Shaping a nanobody against an HTH HARE-type domain

The binder covers a patch of a bacterial HTH HARE-type domain-containing protein where helices meet a loop and a short strand. Leucines offer nonpolar surface here, with threonines and charged side chains close by. The binder is a nanobody (VHH) of 125 residues.

Target sequence: MKKMKNGKIIRKKRSKPTSYEAAKSLVTITEEVTAQVLIDRLIDLGRREIPTKRSLSAMMKKDRDFETVPTTSSRGPTTFRRIA

Starting nanobody: DVQLVESGGGLVNPGGSLRLSCAASGRTSGISTMGWFRQAPGKEREFVVAIIADVPIKDAVSLEGRFTISRDNAKNTVYLQINSLRPEDTAVYYCASLPSSKSVITRKPESVDYWGQGTLVTVSS

Modelled complex:
């Protein structure tokens, strides 16, 4: 056991992937995507819980496995490349 | 450009099984979505199954689990395992590269980026 919460021992367990983990699993290495593309893919899979575009983009910006792709426009959606 | 080459088609008995392969070559970097369509004589090309990255898209109603897609990224190859073959499964099977577009994948032929030339599966009656 690695964590305590509310006085209970919380074991690491095998659980469903989070909405973010599910979205990330739908991107191949080197692929360039926007958050909206991942939302579209989650919908195609019939997933009931869909993250907001803002939330997903924010998590992708923090994730070392993605890098932002330079664009000529500052107004368009952020494009991410999966590097790991 | 992407080239898709199917193989593994042939004549099989009812109840048999067959594994089709689709090897992708050319500018394959970043292709996430691939799938299989089929076209029976006198019918329109119809969606069978697809895979996004390593996650299959289920279509359980028409196929009842008899069609399983899988992928080997090291070989840029997708496979279609067809079990419990029936005469109505006779068709030309096409490998397809589907766009990772900003729209929902509609499972329609007009949304496909690249097609293979097809491989014929004939189930004897």
């Amino acid at each position: 056991m690695k964590k305590m919460k509310n006085g209970k021992i919380i074991r690491k367990k095998r659980s469903k992937p989070t909405s973010y983990e599910a979205a990330k699993s739908l991107v191949t290495i080197t692929e360039e995507v926007t958050a909206q593309v991942l939302i579209d893919r989650l919908i195609d899979l019939g997933r009931r819980e869909i993250p907001t575009k803002r939330s997903l983009s924010a998590m992708m910006k923090k994730d070392r496995d993605f890098e932002t792709v330079p664009t000529t426009s500052s107004r368009g959606p952020t494009t991410f490349r999966r590097i790991a | 450009d992407v080239q898709l080459v199917e193989s593994g088609g042939g004549l099989v008995n009812p109840g048999g099984s067959l594994r089709l392969s689709c090897a992708a070559s050319g500018r394959t970097s970043g292709i996430s979505t691939m799938g299989w369509f089929r076209q029976a004589p006198g019918k329109e090309r119809e969606f069978v199954v697809a895979i996004i990255a390593d996650v299959p898209i289920k279509d359980a109603v028409s196929l009842e689990g008899r069609f399983t897609i899988s992928r080997d990224n090291a070989k840029n190859t997708v496979y279609l395992q067809i079990n419990s073959l029936r005469p109505e499964d006779t068709a030309v099977y096409y490998c397809a590269s589907l766009p990772s577009s900003k729209s929902v994948i509609t499972r329609k032929p007009e949304s496909v980026d690249y097609w293979g030339q097809g491989t014929l599966v004939t189930v004897s009656s």

Residues are numbered sequentially along each chain, without an antibody numbering scheme. At the start, the nanobody's CDR1 loop meets the target's Thr28, Thr30, Glu31 and Arg41, CDR2 lies against Leu26, Arg41 and Leu45, and CDR3 reaches Asp44.

All structures and binding effects here are computed from a model's assessment of the interface, and none is measured. Each candidate is compared with the reference, the best design up to that point. Swaps are always in the nanobody, and the residues named as contact partners belong to the target.

1. What does Lys102Arg do in CDR3, where the lysine only grazes the target's Val37? Prediction: the candidate ranks about level with the reference, and the lysine stays. Arginine grazes Val37 in the same way. Exchanging one long, positive side chain for another probably matters little with so little contact.

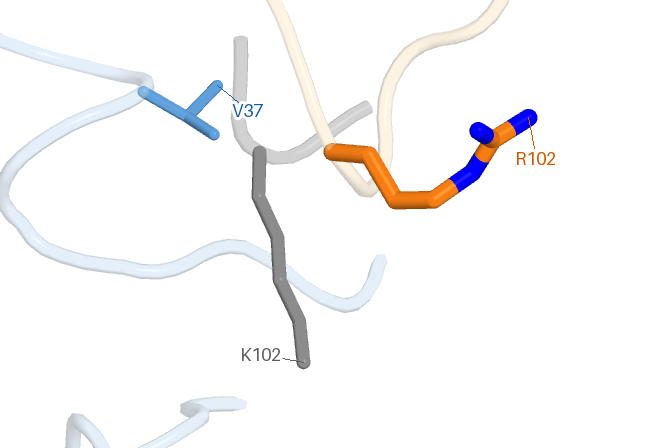
Lys102Arg near the target's Val37, with the old binder laid onto the new pose, the old side chain gray, the new one orange and target residues blue. The close-ups each come from a single predicted structure, whose polar contacts are dashed; the discussion ignores those that don't recur across predictions.

2. How does Ile31Val fare in CDR1, where the isoleucine brushes the target's Thr28? Prediction: there is no appreciable change, so the reference stands. Valine keeps the same faint contact, suggesting that the extra carbon of isoleucine contributes little.

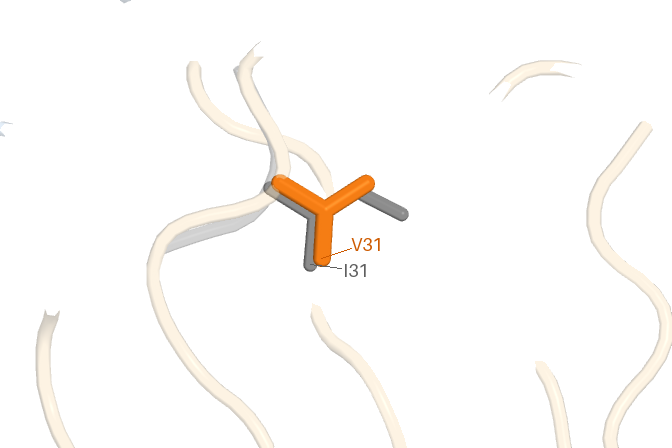
Ile31Val, with no target residue close enough to be drawn.

3. What follows from Ile105Arg in CDR3, where the isoleucine rests against the target's Asp44? Prediction: the candidate is expected to bind more tightly and becomes the reference. The arginine makes only light contact with Asp44, so direct contacts do not explain the gain. A positive side chain may simply suit the acidic surroundings of Asp40 and Asp44 better than a hydrocarbon does.

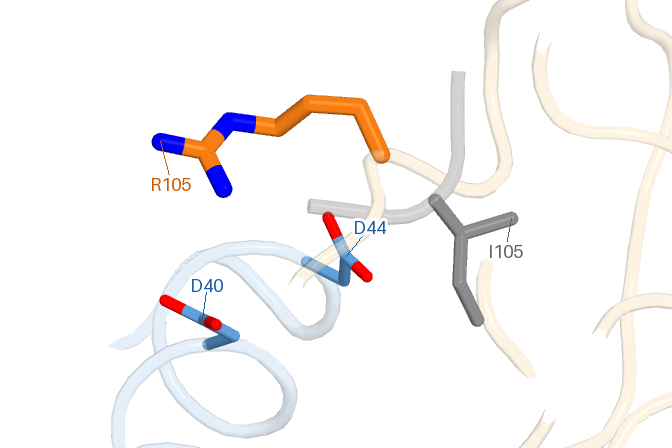
Ile105Arg with the target's Asp40 and Asp44.

4. What is the effect of Ile57Trp in CDR2, where the isoleucine now lies against the target's Asp44 and Leu45? Prediction: the swap underperforms in silico and is dropped. Tryptophan keeps these contacts and adds a hydrogen bond to the backbone of Asp44. The new bond evidently is not enough, perhaps because the large ring system is awkward to accommodate.

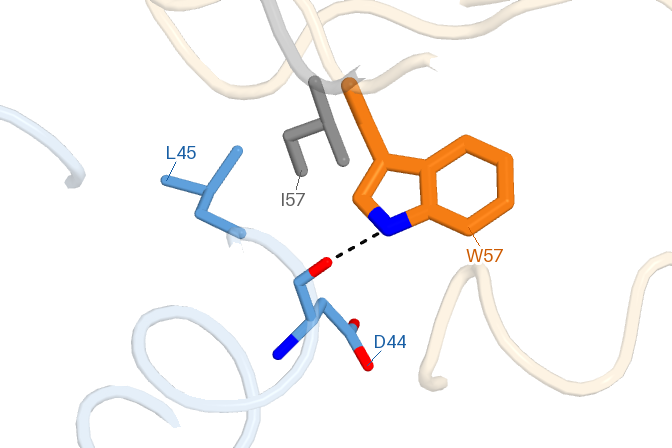
Ile57Trp with the target's Asp44 and Leu45.

5. How does Ile52Phe compare, at a CDR2 position that sits against the target's Leu26 and Arg41? Prediction: it ranks worse, and the isoleucine is kept. Phenylalanine retains these partners and also reaches Asp44 and Leu45. Elsewhere, the binder's Ser32 settles against Glu31, while its Ser100 loses a backbone hydrogen bond to Arg41. The ring may nudge the neighbouring loops out of place, so wider contact need not mean a better fit.

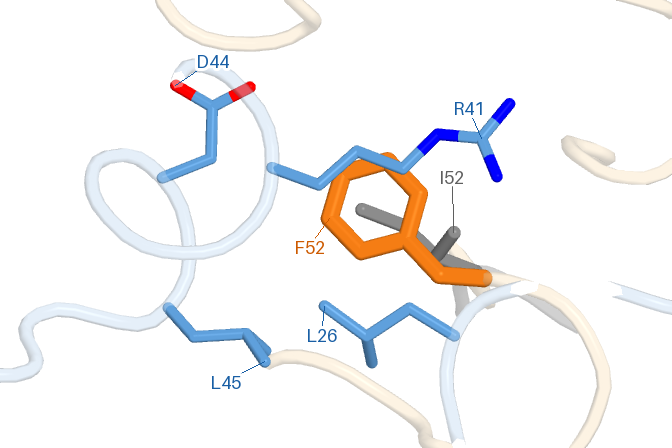
Ile52Phe with the target's Leu26, Arg41, Asp44 and Leu45.

6. What happens with Ala53Glu + Ser100Glu? The CDR2 alanine touches the target's Leu26, and the CDR3 serine hydrogen-bonds through its backbone to Arg41. Prediction: the pair comes out far behind and is discarded. The model cannot place this nanobody on the target with confidence, so there are no reliable new contacts to read. Burying negative charge near Leu26 or the acidic Glu31 could be costly, but neither swap can be singled out.

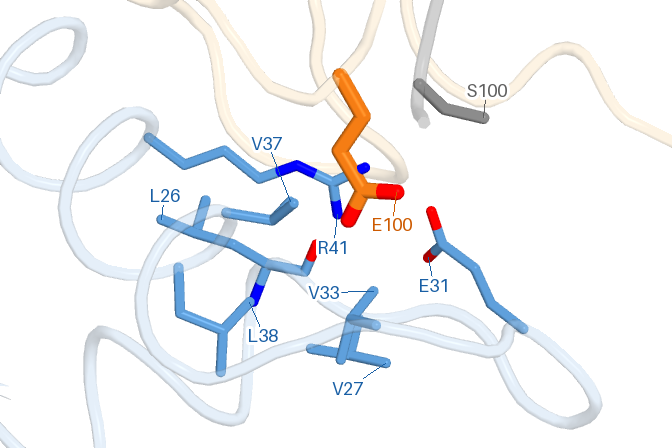
Ser100Glu, with the variant laid onto the earlier design's pose, among target residues including Leu26, Glu31, Val37 and Arg41.

7. What does Ser103Lys bring to CDR3, where the serine has no consistent contact with the target? Prediction: the candidate is modelled to bind more weakly, so the serine stays. Lysine lies against the target's Asp40 without forming a salt bridge. Confining a long, flexible side chain without pairing its charge may cost more than it returns.

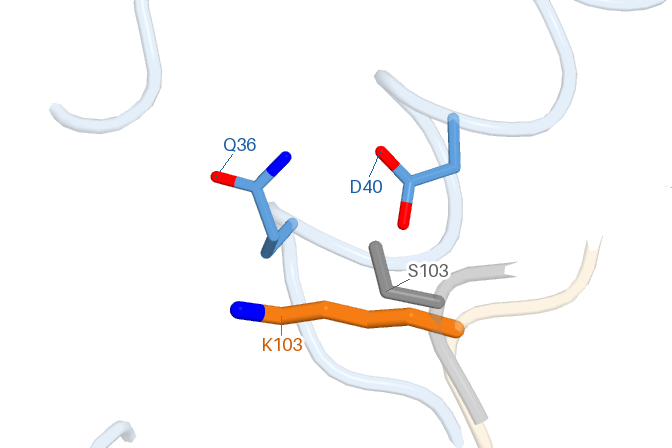
Ser103Lys with the target's Gln36 and Asp40.

8. And what of Ser103Arg, replacing that same unengaged serine? Prediction: it ties, roughly, with the reference and is not adopted. Arginine lies against the target's Asp40 and does form a salt bridge with it. That pairing may just offset the cost of a long side chain, which would explain the difference from lysine.

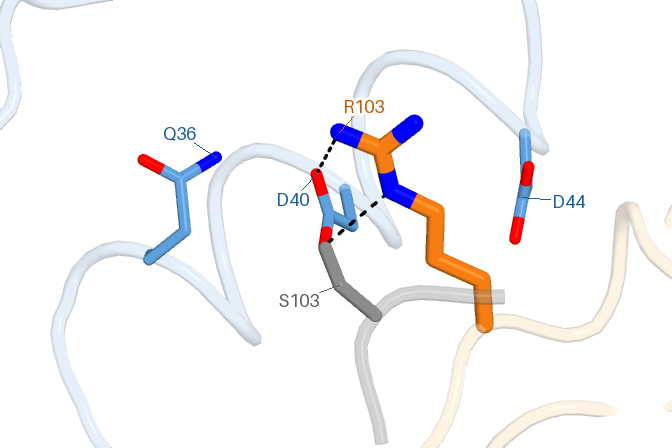
Ser103Arg with the target's Gln36, Asp40 and Asp44.

9. What comes of Ala53Asn in CDR2, where the alanine contacts the target's Leu26? Prediction: the candidate outperforms the reference in silico and takes its place. Asparagine fits against Leu26, Val27 and Thr28, hydrogen-bonding to Thr28 and to the backbone of Ser25. The binder's Thr106 also gains backbone and side-chain hydrogen bonds to Asp44, while its Ser100 gives up the backbone bond to Arg41. A neutral amide can both donate and accept hydrogen bonds, which probably suits the polar groups along this stretch.

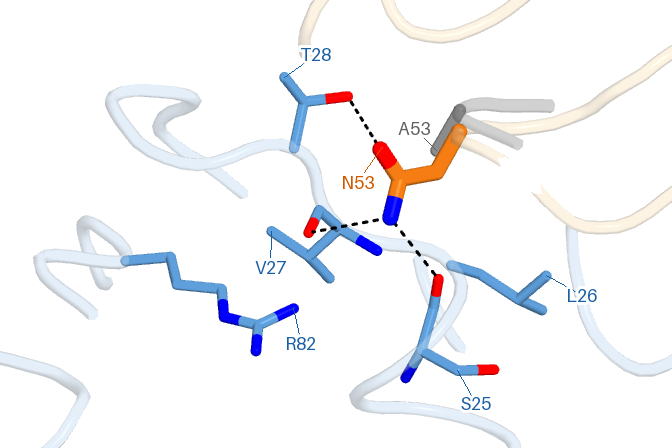
Ala53Asn with the target's Ser25, Leu26, Val27 and Thr28.

10. How does Gly30Gln play out in CDR1, where the glycine skims the target's Thr30 and Glu31? Prediction: it ranks far worse and is set aside. Glutamine makes only glancing contact with Thr28, Ile29 and Thr30. In CDR2, the binder's Asn53 loses touch with Val27, and its Val55 with Ser25. The long side chain may shift the nanobody while gaining no firm contact in return.

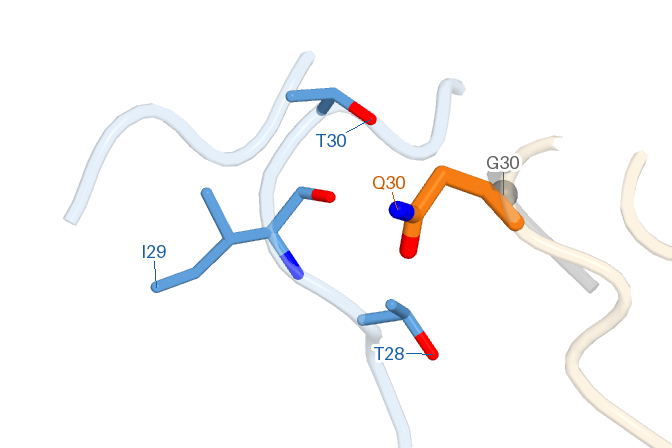
Gly30Gln with the target's Thr28, Ile29 and Thr30.

11. What does Ser103Gln do, now that this CDR3 serine hydrogen-bonds to the target's Asp40? Prediction: the candidate is expected to bind much more weakly, and the reference holds. Glutamine loses that bond and merely brushes Val37 and Asp40. The binder's Asn53 also moves, trading its bond to the Ser25 backbone and its packing against Leu26 and Val27 for hydrogen bonds to Glu31 and the Leu26 backbone. As with lysine, a longer side chain without a good pairing seems a poor substitute for serine.

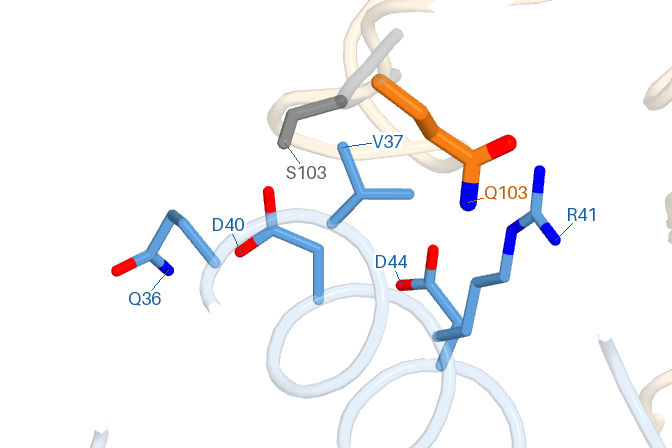
Ser103Gln with the target's Gln36, Val37, Asp40, Arg41 and Asp44.

12. What is the result of Ile57Val in CDR2, where the isoleucine currently leans on the target's Asp44? Prediction: it comes out behind and is not kept. Valine touches Leu45 instead. The binder's Ser100 regains its backbone bond to Arg41, but its Thr106 loses its hydrogen bonds to Asp44 and its Val55 leaves Ser25. With both a larger and a smaller residue ranking worse, isoleucine appears well sized for this spot.

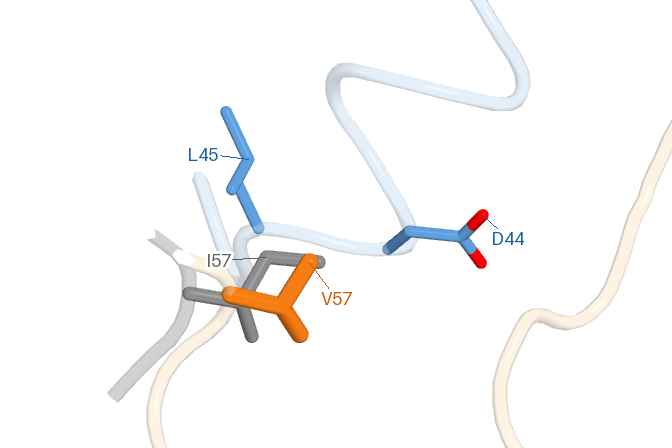
Ile57Val with the target's Asp44 and Leu45.

13. How does Ser101Gly fare in CDR3? The serine's backbone hydrogen-bonds to the target's Glu31, and its side chain to the backbone of Glu32. Prediction: the candidate ranks better and is the new reference. Glycine keeps the bond to Glu31 and loses the one to Glu32. The binder's Ser32 gains hydrogen bonds to Thr28 and the Leu26 backbone, while its Val55 parts from Leu45. Glycine's small size and backbone freedom may let the loop settle more comfortably against the strand.

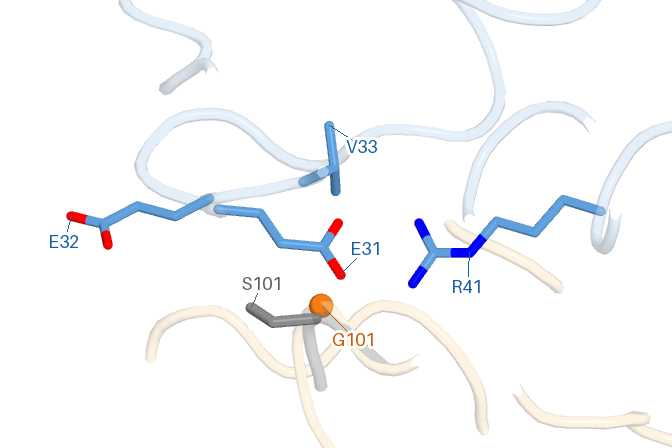
Ser101Gly with the target's Glu31, Glu32, Val33 and Arg41.

14. What happens with Gly30Ser + Thr106Val? The CDR1 glycine lightly touches the target's Thr30 and Glu31, while the CDR3 threonine rests against Asp44 and hydrogen-bonds to it through backbone and side chain. Prediction: the pair is modelled to bind better, and both swaps are carried forward. The new serine has no lasting target contact, and the valine keeps the packing and backbone bond to Asp44. The binder's Ser100 now presses against Glu31, and its Arg105 against Asp44. Its Ser32 loses the bonds it had just gained, and its Asn53 leaves Val27. The threonine hydroxyl seems dispensable, but neither swap is tested alone, so the credit cannot be divided.

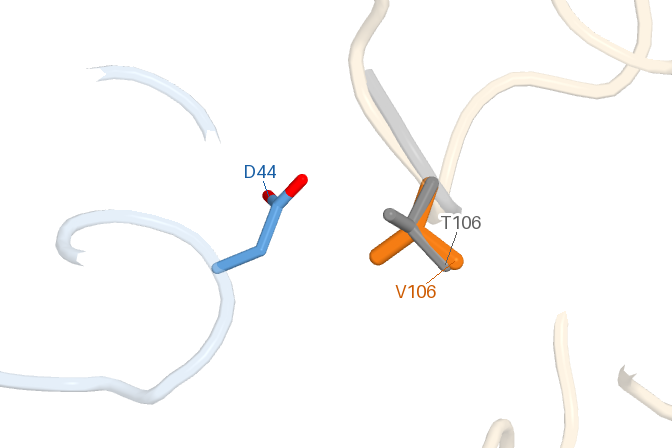
Thr106Val with the target's Asp44.

15. What does Ser100Ala do in CDR3, where the serine lies against the target's Glu31? Prediction: the ranking hardly moves, and the serine remains. Alanine makes the same contact, suggesting that a small side chain is sufficient with or without a hydroxyl.

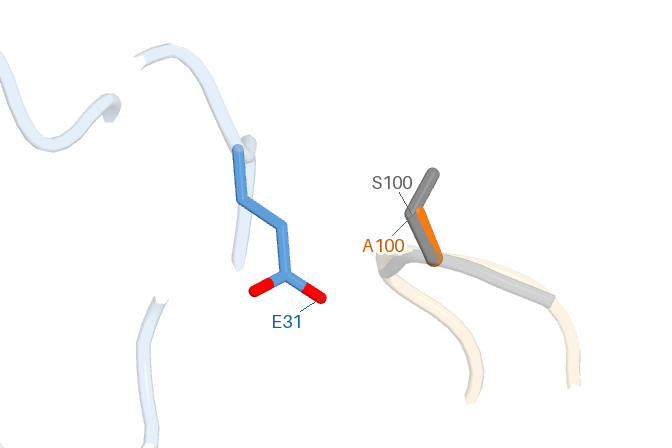
Ser100Ala with the target's Glu31.

16. What is the effect of Ser32Arg + Asn53Asp? The CDR1 serine hydrogen-bonds to the target's Arg41. The CDR2 asparagine fits against Leu26 and Thr28 and hydrogen-bonds to Thr28 and the Ser25 backbone. Prediction: the candidate underperforms by a wide margin in silico and is dropped. No trustworthy binding arrangement emerges. The new arginine could crowd and repel Arg41, and aspartate lacks the amide's ability to donate hydrogen bonds, so either swap or both could be responsible.

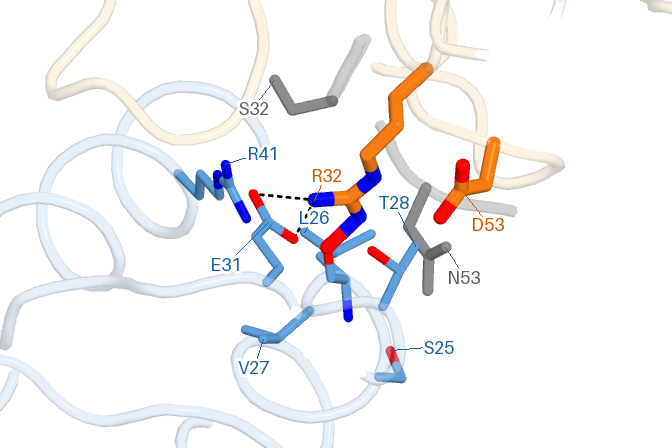
Ser32Arg + Asn53Asp with the target's Ser25, Leu26, Val27, Thr28, Glu31 and Arg41.

The best design overall is candidate 14, carrying Gly30Ser + Ala53Asn + Ser101Gly + Ile105Arg + Thr106Val. It ranks far better than the starting nanobody, and its interface is predicted with confidence.

Final nanobody: DVQLVESGGGLVNPGGSLRLSCAASGRTSSISTMGWFRQAPGKEREFVVAIINDVPIKDAVSLEGRFTISRDNAKNTVYLQINSLRPEDTAVYYCASLPSGKSVRVRKPESVDYWGQGTLVTVSS

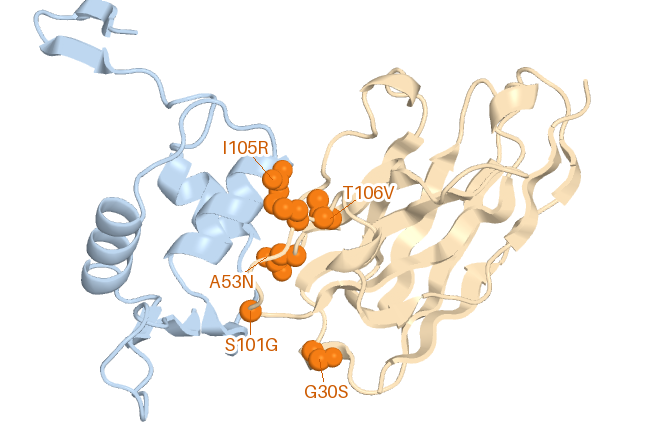
The whole final complex, with the target pale blue, the binder pale orange and the side chains that differ from the start as orange spheres.

What does this target want from a binder? Along the target's Ser25 to Thr28, the predictions favor a neutral hydrogen-bonding amide, the binder's Asn53, flanked by medium-sized nonpolar side chains. In the final model, the binder's Ile52 lies against Leu26 and Arg41, Val55 against Ser25 and Leu26, and Ile57 against Asp44 and Leu45. Beside the target's Glu31, they favor small residues: serine or alanine at binder position 100 and glycine at 101. The binder's Ser32 supplies a hydrogen bond to Arg41.

On the acidic helix face, the predictions favor arginine at binder position 105, which ends up against Asp40, Ile43 and Asp44 and forms a salt bridge with Asp44. The binder's Ser103 hydrogen-bonds to Asp40, the backbone of its Val106 to Asp44, and its Arg107 to the Asp44 backbone. Conservative swaps at binder positions 31 and 102 make little difference.

The predictions disfavor the aromatic rings tried at binder positions 52 and 57, shortening 57 to valine, glutamine at 30, and lysine or glutamine at 103. Both candidates with an acid at 53 lose a confident placement, though each carries a second swap. Throughout, the predictions favor side chains that match the local space and chemistry over those that merely add contacts.